Point mutations in a minibinder against toxin RelE

The starting design was a 64-residue minibinder with two strands and two helices, set against the bacterial toxin RelE.

Target sequence: MRHCRMIKFMKTKPITVVETSVFTRRADKILGEEGRKAVIDFLANNPLAGDEIPETGGVRKVRISARGKGKSGGARVIYYYLDDDMPLFALLIYGKDEQDDMTAEQKKIVSKLAASIKGSHRRRKVK

Starting binder: MKEYGLPIETQDEVVTVKFTREELEELVAAAEASGYKLPPFDFDNIEDVKALLDSLLEKVQSNQ

The two are predicted to dock like this:
């Protein structure tokens, strides 16, 4: 086994990924059930893979390629990750040809949701 | 301060996200200011709050 398992010093538990209902439905449609599960596994092991969307307080976008399907089968996943002490929230997903960037209106709502999730997490830790 | 605990089941555990009334009101206000149309809801009904969040995310997803 490779010593890349230095991670075992940190923990073997992958990050819990919570899916919104809209994410589940859209990801199944765009990628199929197996593709959705692969994306969830990817995010659980690579929470920092996406780029932060400016002014959203930690909402990220990551491009997911369709394995062996050519480039037109890709998707963009919008998710929120703060740290390993809370779940990663898979919020939205777009097919490559549906939408490239979020609108200002979409960003506003996603930012407010992320702030609420962060607040919930902070209140939970005080206990 | 009233909190709304929304349990979300995953494969390994139940995850609860607790929203304050103020946080939910701000979400609704931001959505309406952005032009999203939300269904009627009752903040004292936890199922209405869950349905509200689901509806909001569906509208954001579809950009409606």
């Amino acid at each position: 086994m490779r010593h890349c398992r230095m991670i075992k010093f940190m923990k073997t538990k992958p990050i819990t990924v919570v899916e919104t209902s809209v994410f589940t439905r859209r990801a199944d449609k765009i990628l199929g059930e197996e593709g959705r599960k692969a994306v969830i596994d990817f995010l659980a092991n690579n929470p920092l893979a996406g780029d932060e969307i400016p002014e959203t307080g930690g909402v990220r976008k990551v491009r997911i390629s369709a394995r062996g399907k050519g480039k037109s089968g890709g998707a963009r996943v919008i998710y929120y990750y703060l740290d390993d002490d809370m779940p990663l929230f898979a919020l939205l997903i777009y097919g490559k040809d549906e939408q490239d960037d979020m609108t200002a209106e979409q960003k506003k709502i996603v930012s407010k949701l992320a702030a609420s999730i962060k607040g919930s997490h902070r209140r939970r830790k005080v206990k | 301060m009233k909190e709304y605990g929304l349990p979300i089941e995953t494969q390994d555990e139940v995850v609860t996200v607790k929203f304050t009334r103020e946080e939910l009101e701000e979400l609704v206000a931001a959505a309406e200011a952005s032009g999203y149309k939300l269904p009627p809801f009752d903040f004292d009904n936890i199922e209405d709050v869950k349905a509200l969040l689901d509806s909001l995310l569906e509208k954001v997803q579809s950009n409606q």

The binder's strands covered RelE's Val18 and Phe89, its first helix followed the target helix bearing Lys112 and Leu113, and its second reached target Val22 and Ile109. All structures here were computed, and every effect on binding is a prediction model's judgment of the interface, not a measurement. Each variant carried one binder mutation and was compared with the reference, the best design up to that point.

Changing threonine 20 to valine, in the second strand, was predicted to be damaging. Valine sat more closely against target Arg123, but binder Glu13 lost its hydrogen bond to target Thr16. The local contacts offered no clear explanation.

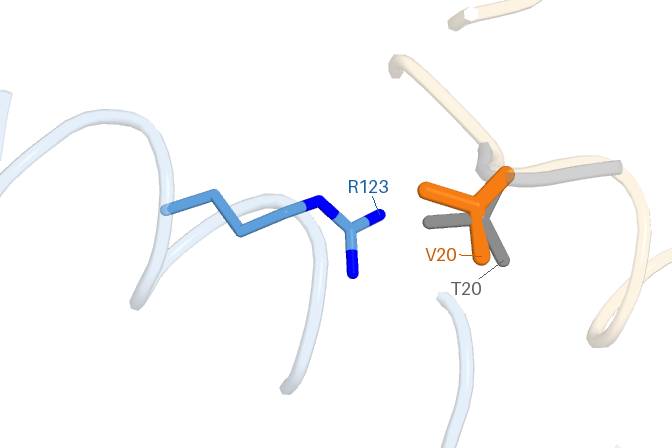
Threonine 20 to valine beside target Arg123, with the old side chain gray, the new one orange and target residues blue. Here and below, any dashes link polar atoms that lie close in one sampled model; the text goes by what most predictions agree on, which may be fewer bonds.

Mutating glutamine 61 to glutamate, in the second helix, gave a large predicted loss. Glutamine had nestled among target Val22, Arg26, Leu92 and Tyr94 and hydrogen-bonded to the backbone of Ile93, whereas the variant could not be placed reliably. Glutamate's side chain cannot donate a hydrogen bond, and its charge was probably costly to bury.

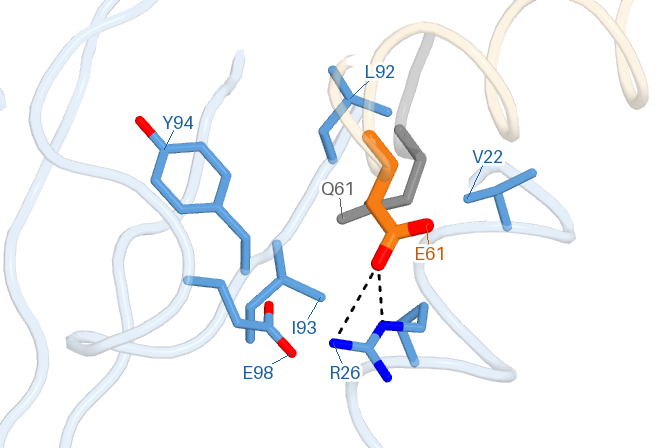
Glutamine 61 to glutamate among target Val22, Arg26, Leu92, Ile93 and Tyr94.

With alanine 30 to tryptophan, in the first helix, predicted affinity was much lower. Alanine had fitted against target Lys108 and Lys112, and no convincing complex emerged with tryptophan. There was likely too little room between the helices for an indole ring.

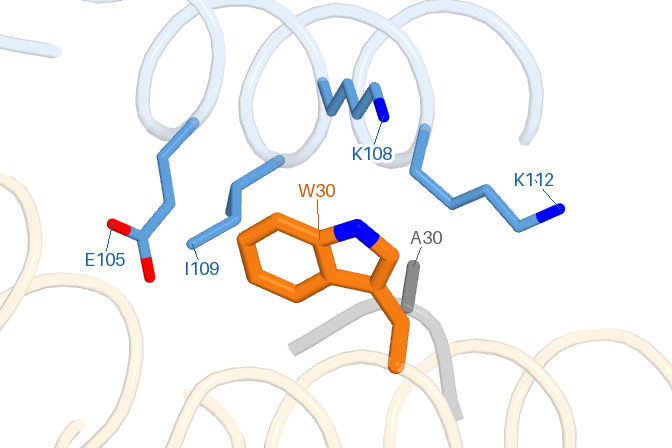
Alanine 30 to tryptophan near target Glu105, Lys108, Ile109 and Lys112.

The first-strand mutation glutamate 3 to lysine was a predicted loss. The salt bridge to target Arg123 disappeared, lysine found no lasting partner, and the binder shifted, also losing its Glu13 hydrogen bond. A positive charge presumably suited the arginine's surroundings poorly.

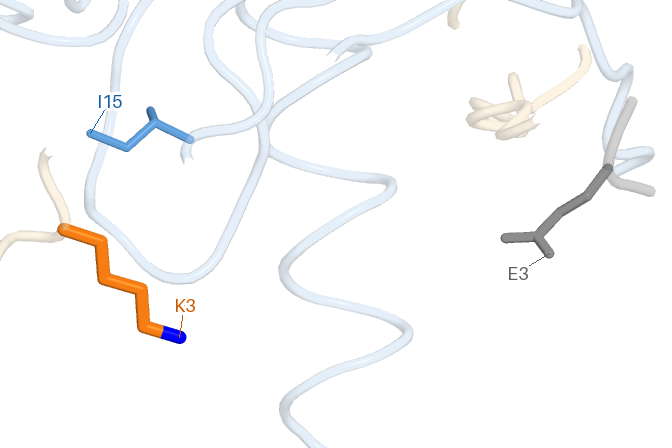
Glutamate 3 to lysine with target Ile15, the old binder superimposed on the new pose.

A variant changing leucine 27 to glutamine, in the first helix, was predicted to bind far worse. Leucine had rested on target Lys112 and Leu113, and with glutamine the binding mode became uncertain. A polar amide probably made a poor cover for that nonpolar patch.

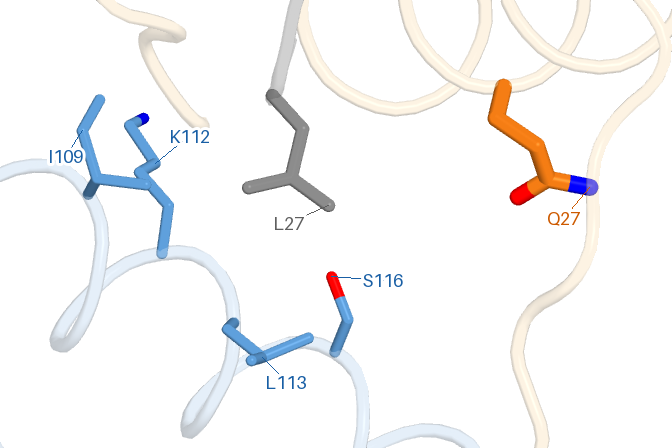
Leucine 27 to glutamine, overlaid on the earlier pose, near target Ile109, Lys112 and Leu113.

Taking glutamate 23 to leucine, one turn earlier, was predicted to be severely damaging. Glutamate had lain against target Ser116 and paired with Arg123, while the leucine variant had no dependable placement. Losing the charge pair is the likely cause.

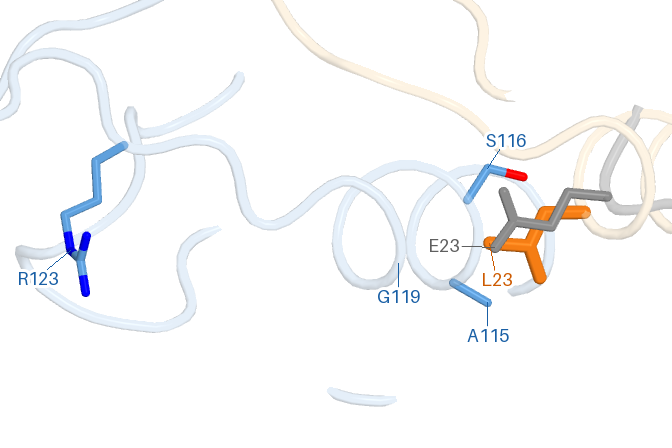
Glutamate 23 to leucine beside target Ser116, Gly119 and Arg123.

Predicted affinity was lower after mutating glutamate 58 to alanine in the second helix. Glutamate had leaned on target Val22, which alanine hardly reached, and binder Glu13 lost its hydrogen bond. The longer side chain may have supplied useful packing.

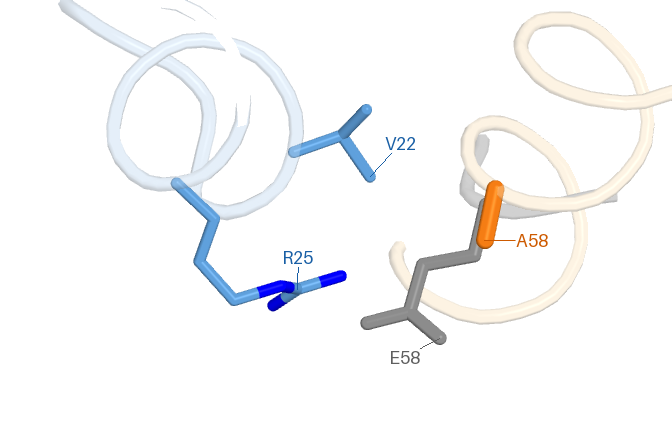
Glutamate 58 to alanine near target Val22 and Arg25.

Changing isoleucine 8 to phenylalanine, in the first strand, was predicted to be advantageous, and this variant became the reference. Isoleucine had touched only target Val18, whereas the ring also reached target Thr20 and Phe89, apparently filling that surface better. Elsewhere, binder Glu9 gained a backbone hydrogen bond with target Glu19, binder Phe19 met target Ile117, and binder Asp54 paired with target Arg25. Binder Glu13, Val15 and Glu58 gave up contacts.

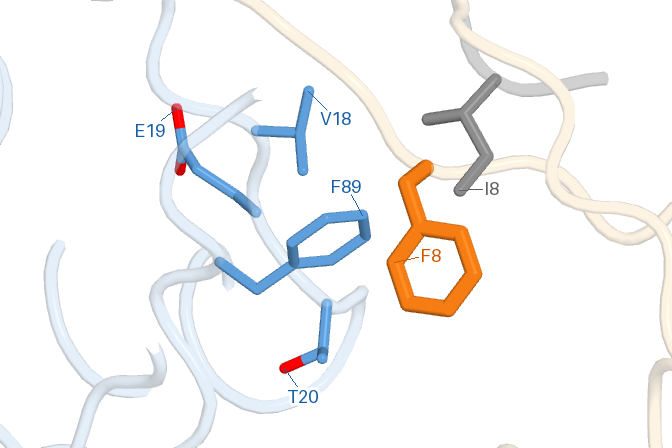
Isoleucine 8 to phenylalanine with target Val18, Glu19, Thr20 and Phe89.

Mutating serine 34 to arginine, in the first helix, brought a large predicted loss. Serine had sat against target Glu105, but arginine yielded no trustworthy complex despite its complementary charge. Its bulk, or repulsion from nearby target Lys108, may have outweighed any attraction.

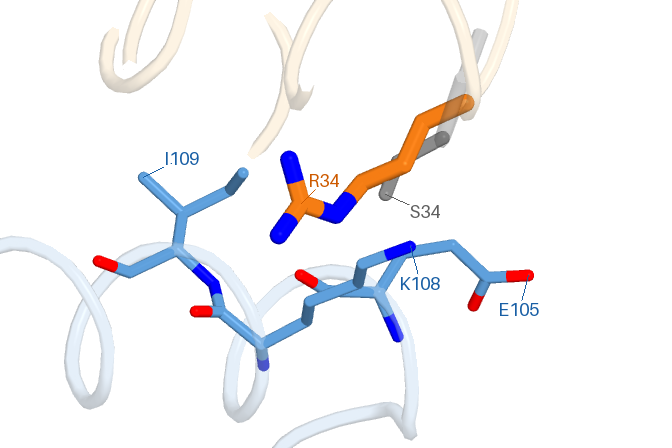
Serine 34 to arginine, overlaid on the earlier pose, near target Glu105, Lys108 and Ile109.

With leucine 27 to lysine, the design was predicted to bind far worse. Leucine's packing against target Lys112 and Leu113 again gave way to an unreliable placement. Together with the glutamine result, this suggested a need for a hydrophobic side chain, for the interface or the binder's own fold.

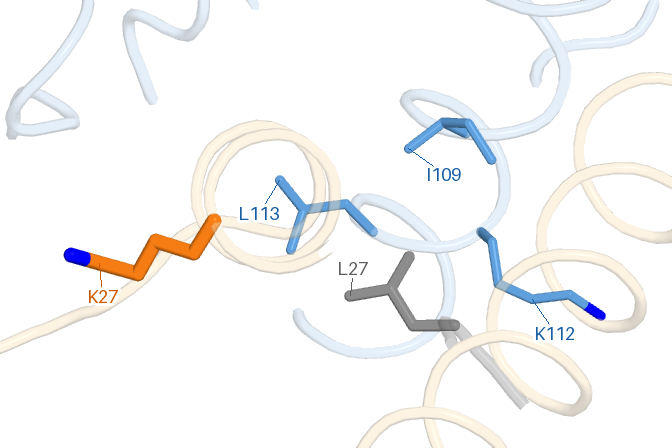
Leucine 27 to lysine, overlaid on the earlier pose, beside target Ile109, Lys112 and Leu113.

The second-strand mutation lysine 18 to asparagine was predicted to be tolerated, but was not kept. Both residues made backbone hydrogen bonds to target Ser120 and Arg123, which probably explains why the side chain mattered little.

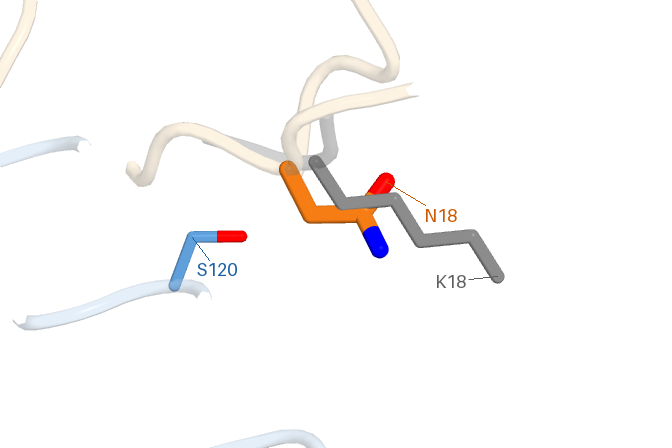
Lysine 18 to asparagine next to target Ser120.

Changing leucine 56 to phenylalanine, in the second helix, was predicted to be strongly damaging. Both residues contacted target Ile109, but binder Tyr36 left target Glu105 and binder Asp54 lost its salt bridge, although binder Glu58 regained target Val22. The larger, rigid ring may have disturbed how the helices sat.

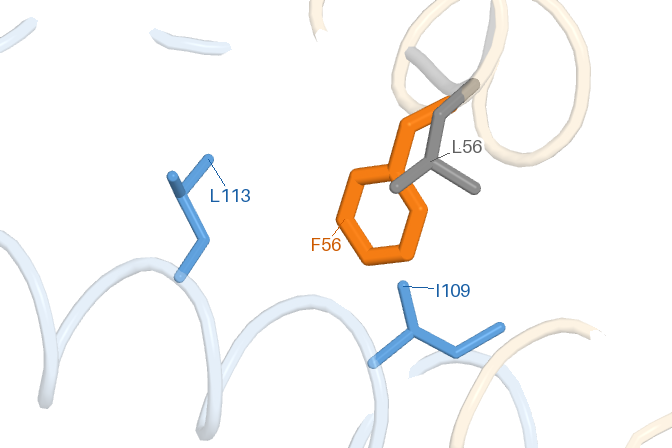
Leucine 56 to phenylalanine near target Ile109 and Leu113.

Predicted affinity was about unchanged by threonine 20 to aspartate, so the reference stayed. Threonine had only grazed target Arg123, and aspartate formed a salt bridge with it, while binder Gln11 gained hydrogen bonds to the target backbone. However, binder Glu3 lost its own bridge to that arginine and binder Phe8 lost some packing, so the changes plausibly cancelled.

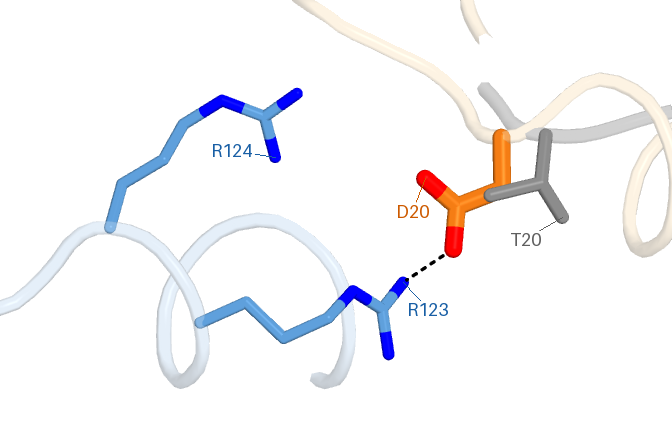
Threonine 20 to aspartate beside target Arg123 and Arg124.

Taking glutamate 26 to tyrosine, in the first helix, gave a predicted loss. Neither residue did more than brush target Lys112, while binder Tyr36 and Asn63 lost contact with target Glu105 and Gln106, respectively. Removing a negative charge near the lysine may have contributed.

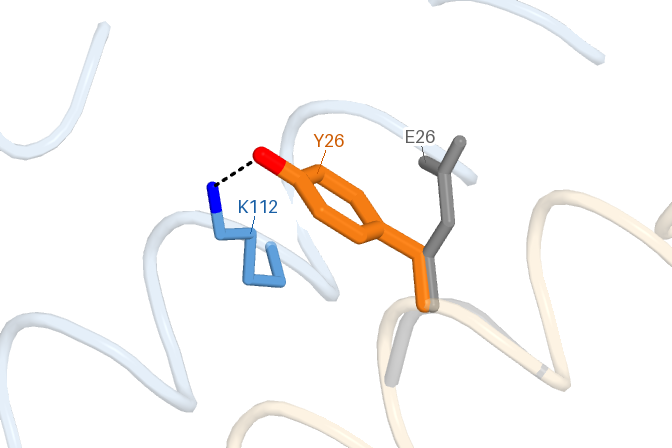
Glutamate 26 to tyrosine near target Lys112.

A variant changing glutamate 9 to tyrosine, in the first strand, was predicted to bind better and became the reference. The hydrogen bond between its backbone and that of target Glu19 survived, and the ring added packing against target Ser21. Tyrosine also suits strands, which may have helped the pairing.

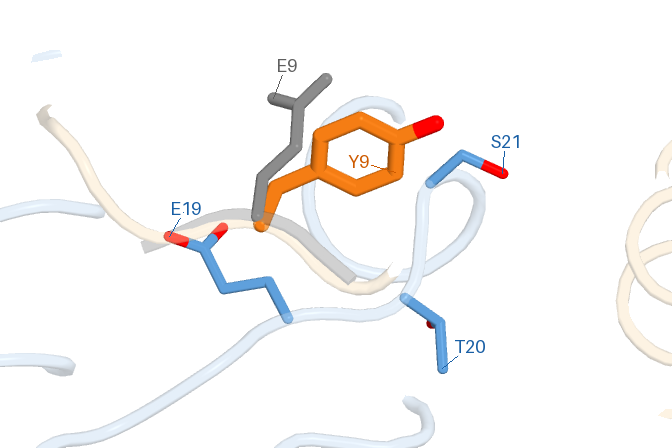
Glutamate 9 to tyrosine alongside target Glu19, Thr20 and Ser21.

Mutating that tyrosine 9 to lysine lowered predicted affinity, so tyrosine stayed. The backbone bond remained, but target Ser21 lost both the ring contact and its hydrogen bond with binder Asp54. Aromatic packing seemed more useful than a positive charge beside target Glu19.

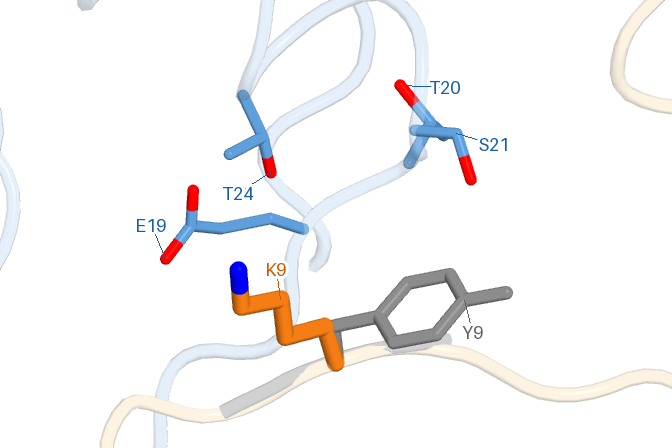
Tyrosine 9 to lysine with target Glu19, Thr20, Ser21 and Thr24.

Changing glutamine 61 to asparagine gave a predicted gain and was carried forward. The shorter amide kept target Val22 and the hydrogen bond to Ile93, and lay against Leu92 instead of Arg26 and Tyr94. Binder Asn63 also reached target Gln99. Given the glutamate result, the site appeared to prefer a neutral amide, with the shorter one fitting better.

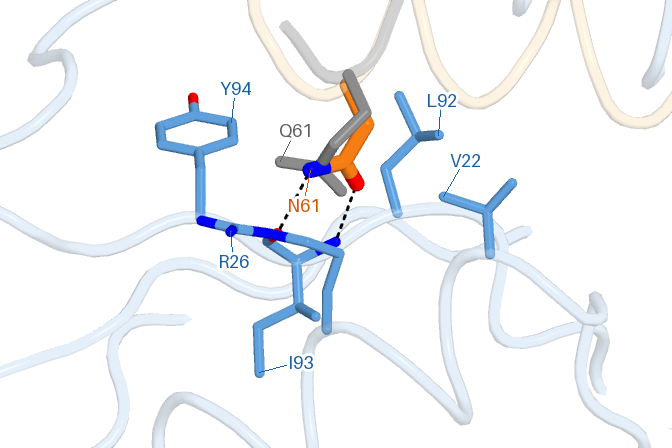
Glutamine 61 to asparagine among target Val22, Arg26, Leu92, Ile93 and Tyr94.

The second-strand mutation valine 15 to tyrosine was predicted to be neutral and was not kept. Tyrosine retained valine's contact with target Val18, added Pro87 and Phe89, and hydrogen-bonded to Arg124. The contacts did not explain why this brought no benefit.

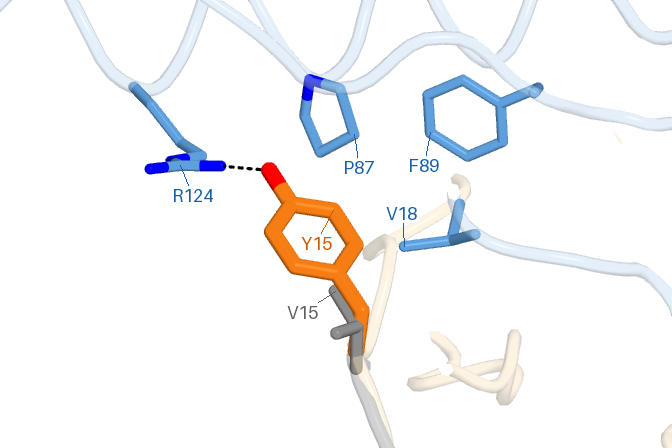
Valine 15 to tyrosine near target Val18, Pro87, Phe89 and Arg124.

The best design combined isoleucine 8 to phenylalanine, glutamate 9 to tyrosine and glutamine 61 to asparagine. It was predicted to bind far better than the start, with a confidently modelled interface.

Final binder: MKEYGLPFYTQDEVVTVKFTREELEELVAAAEASGYKLPPFDFDNIEDVKALLDSLLEKVNSNQ

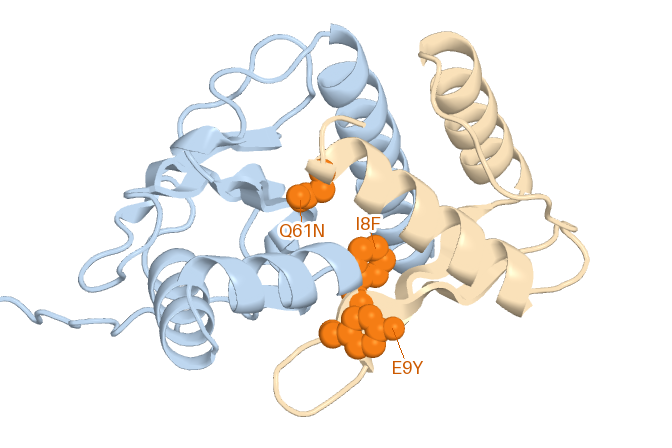
The final complex, with the target pale blue, the binder pale orange and the changed side chains as orange spheres.

Against RelE, the predictions favor aromatic residues on the binder's first strand: Phe8 over target Val18 and Phe89, and Tyr9 against target Ser21 with its backbone paired to target Glu19. They favor a short neutral amide at binder position 61, bonded to the backbone of target Ile93. Along the target helix bearing Ile109 and Leu113, they favor keeping the binder's leucines at 27 and 56, its small residues at 30 and 34, and its glutamates at 3 and 23 for target Arg123 and at 26 for target Lys112. Binder Glu58, paired with target Arg25 in the final model, also looks worth keeping.

Binder positions 15 and 18 appear more forgiving, and position 20 accepted aspartate but not valine. The predictions argue against bulk at 30 and 34, phenylalanine at 56, polar residues at 27, a negative charge at 61, and removing the acids that face RelE's basic side chains.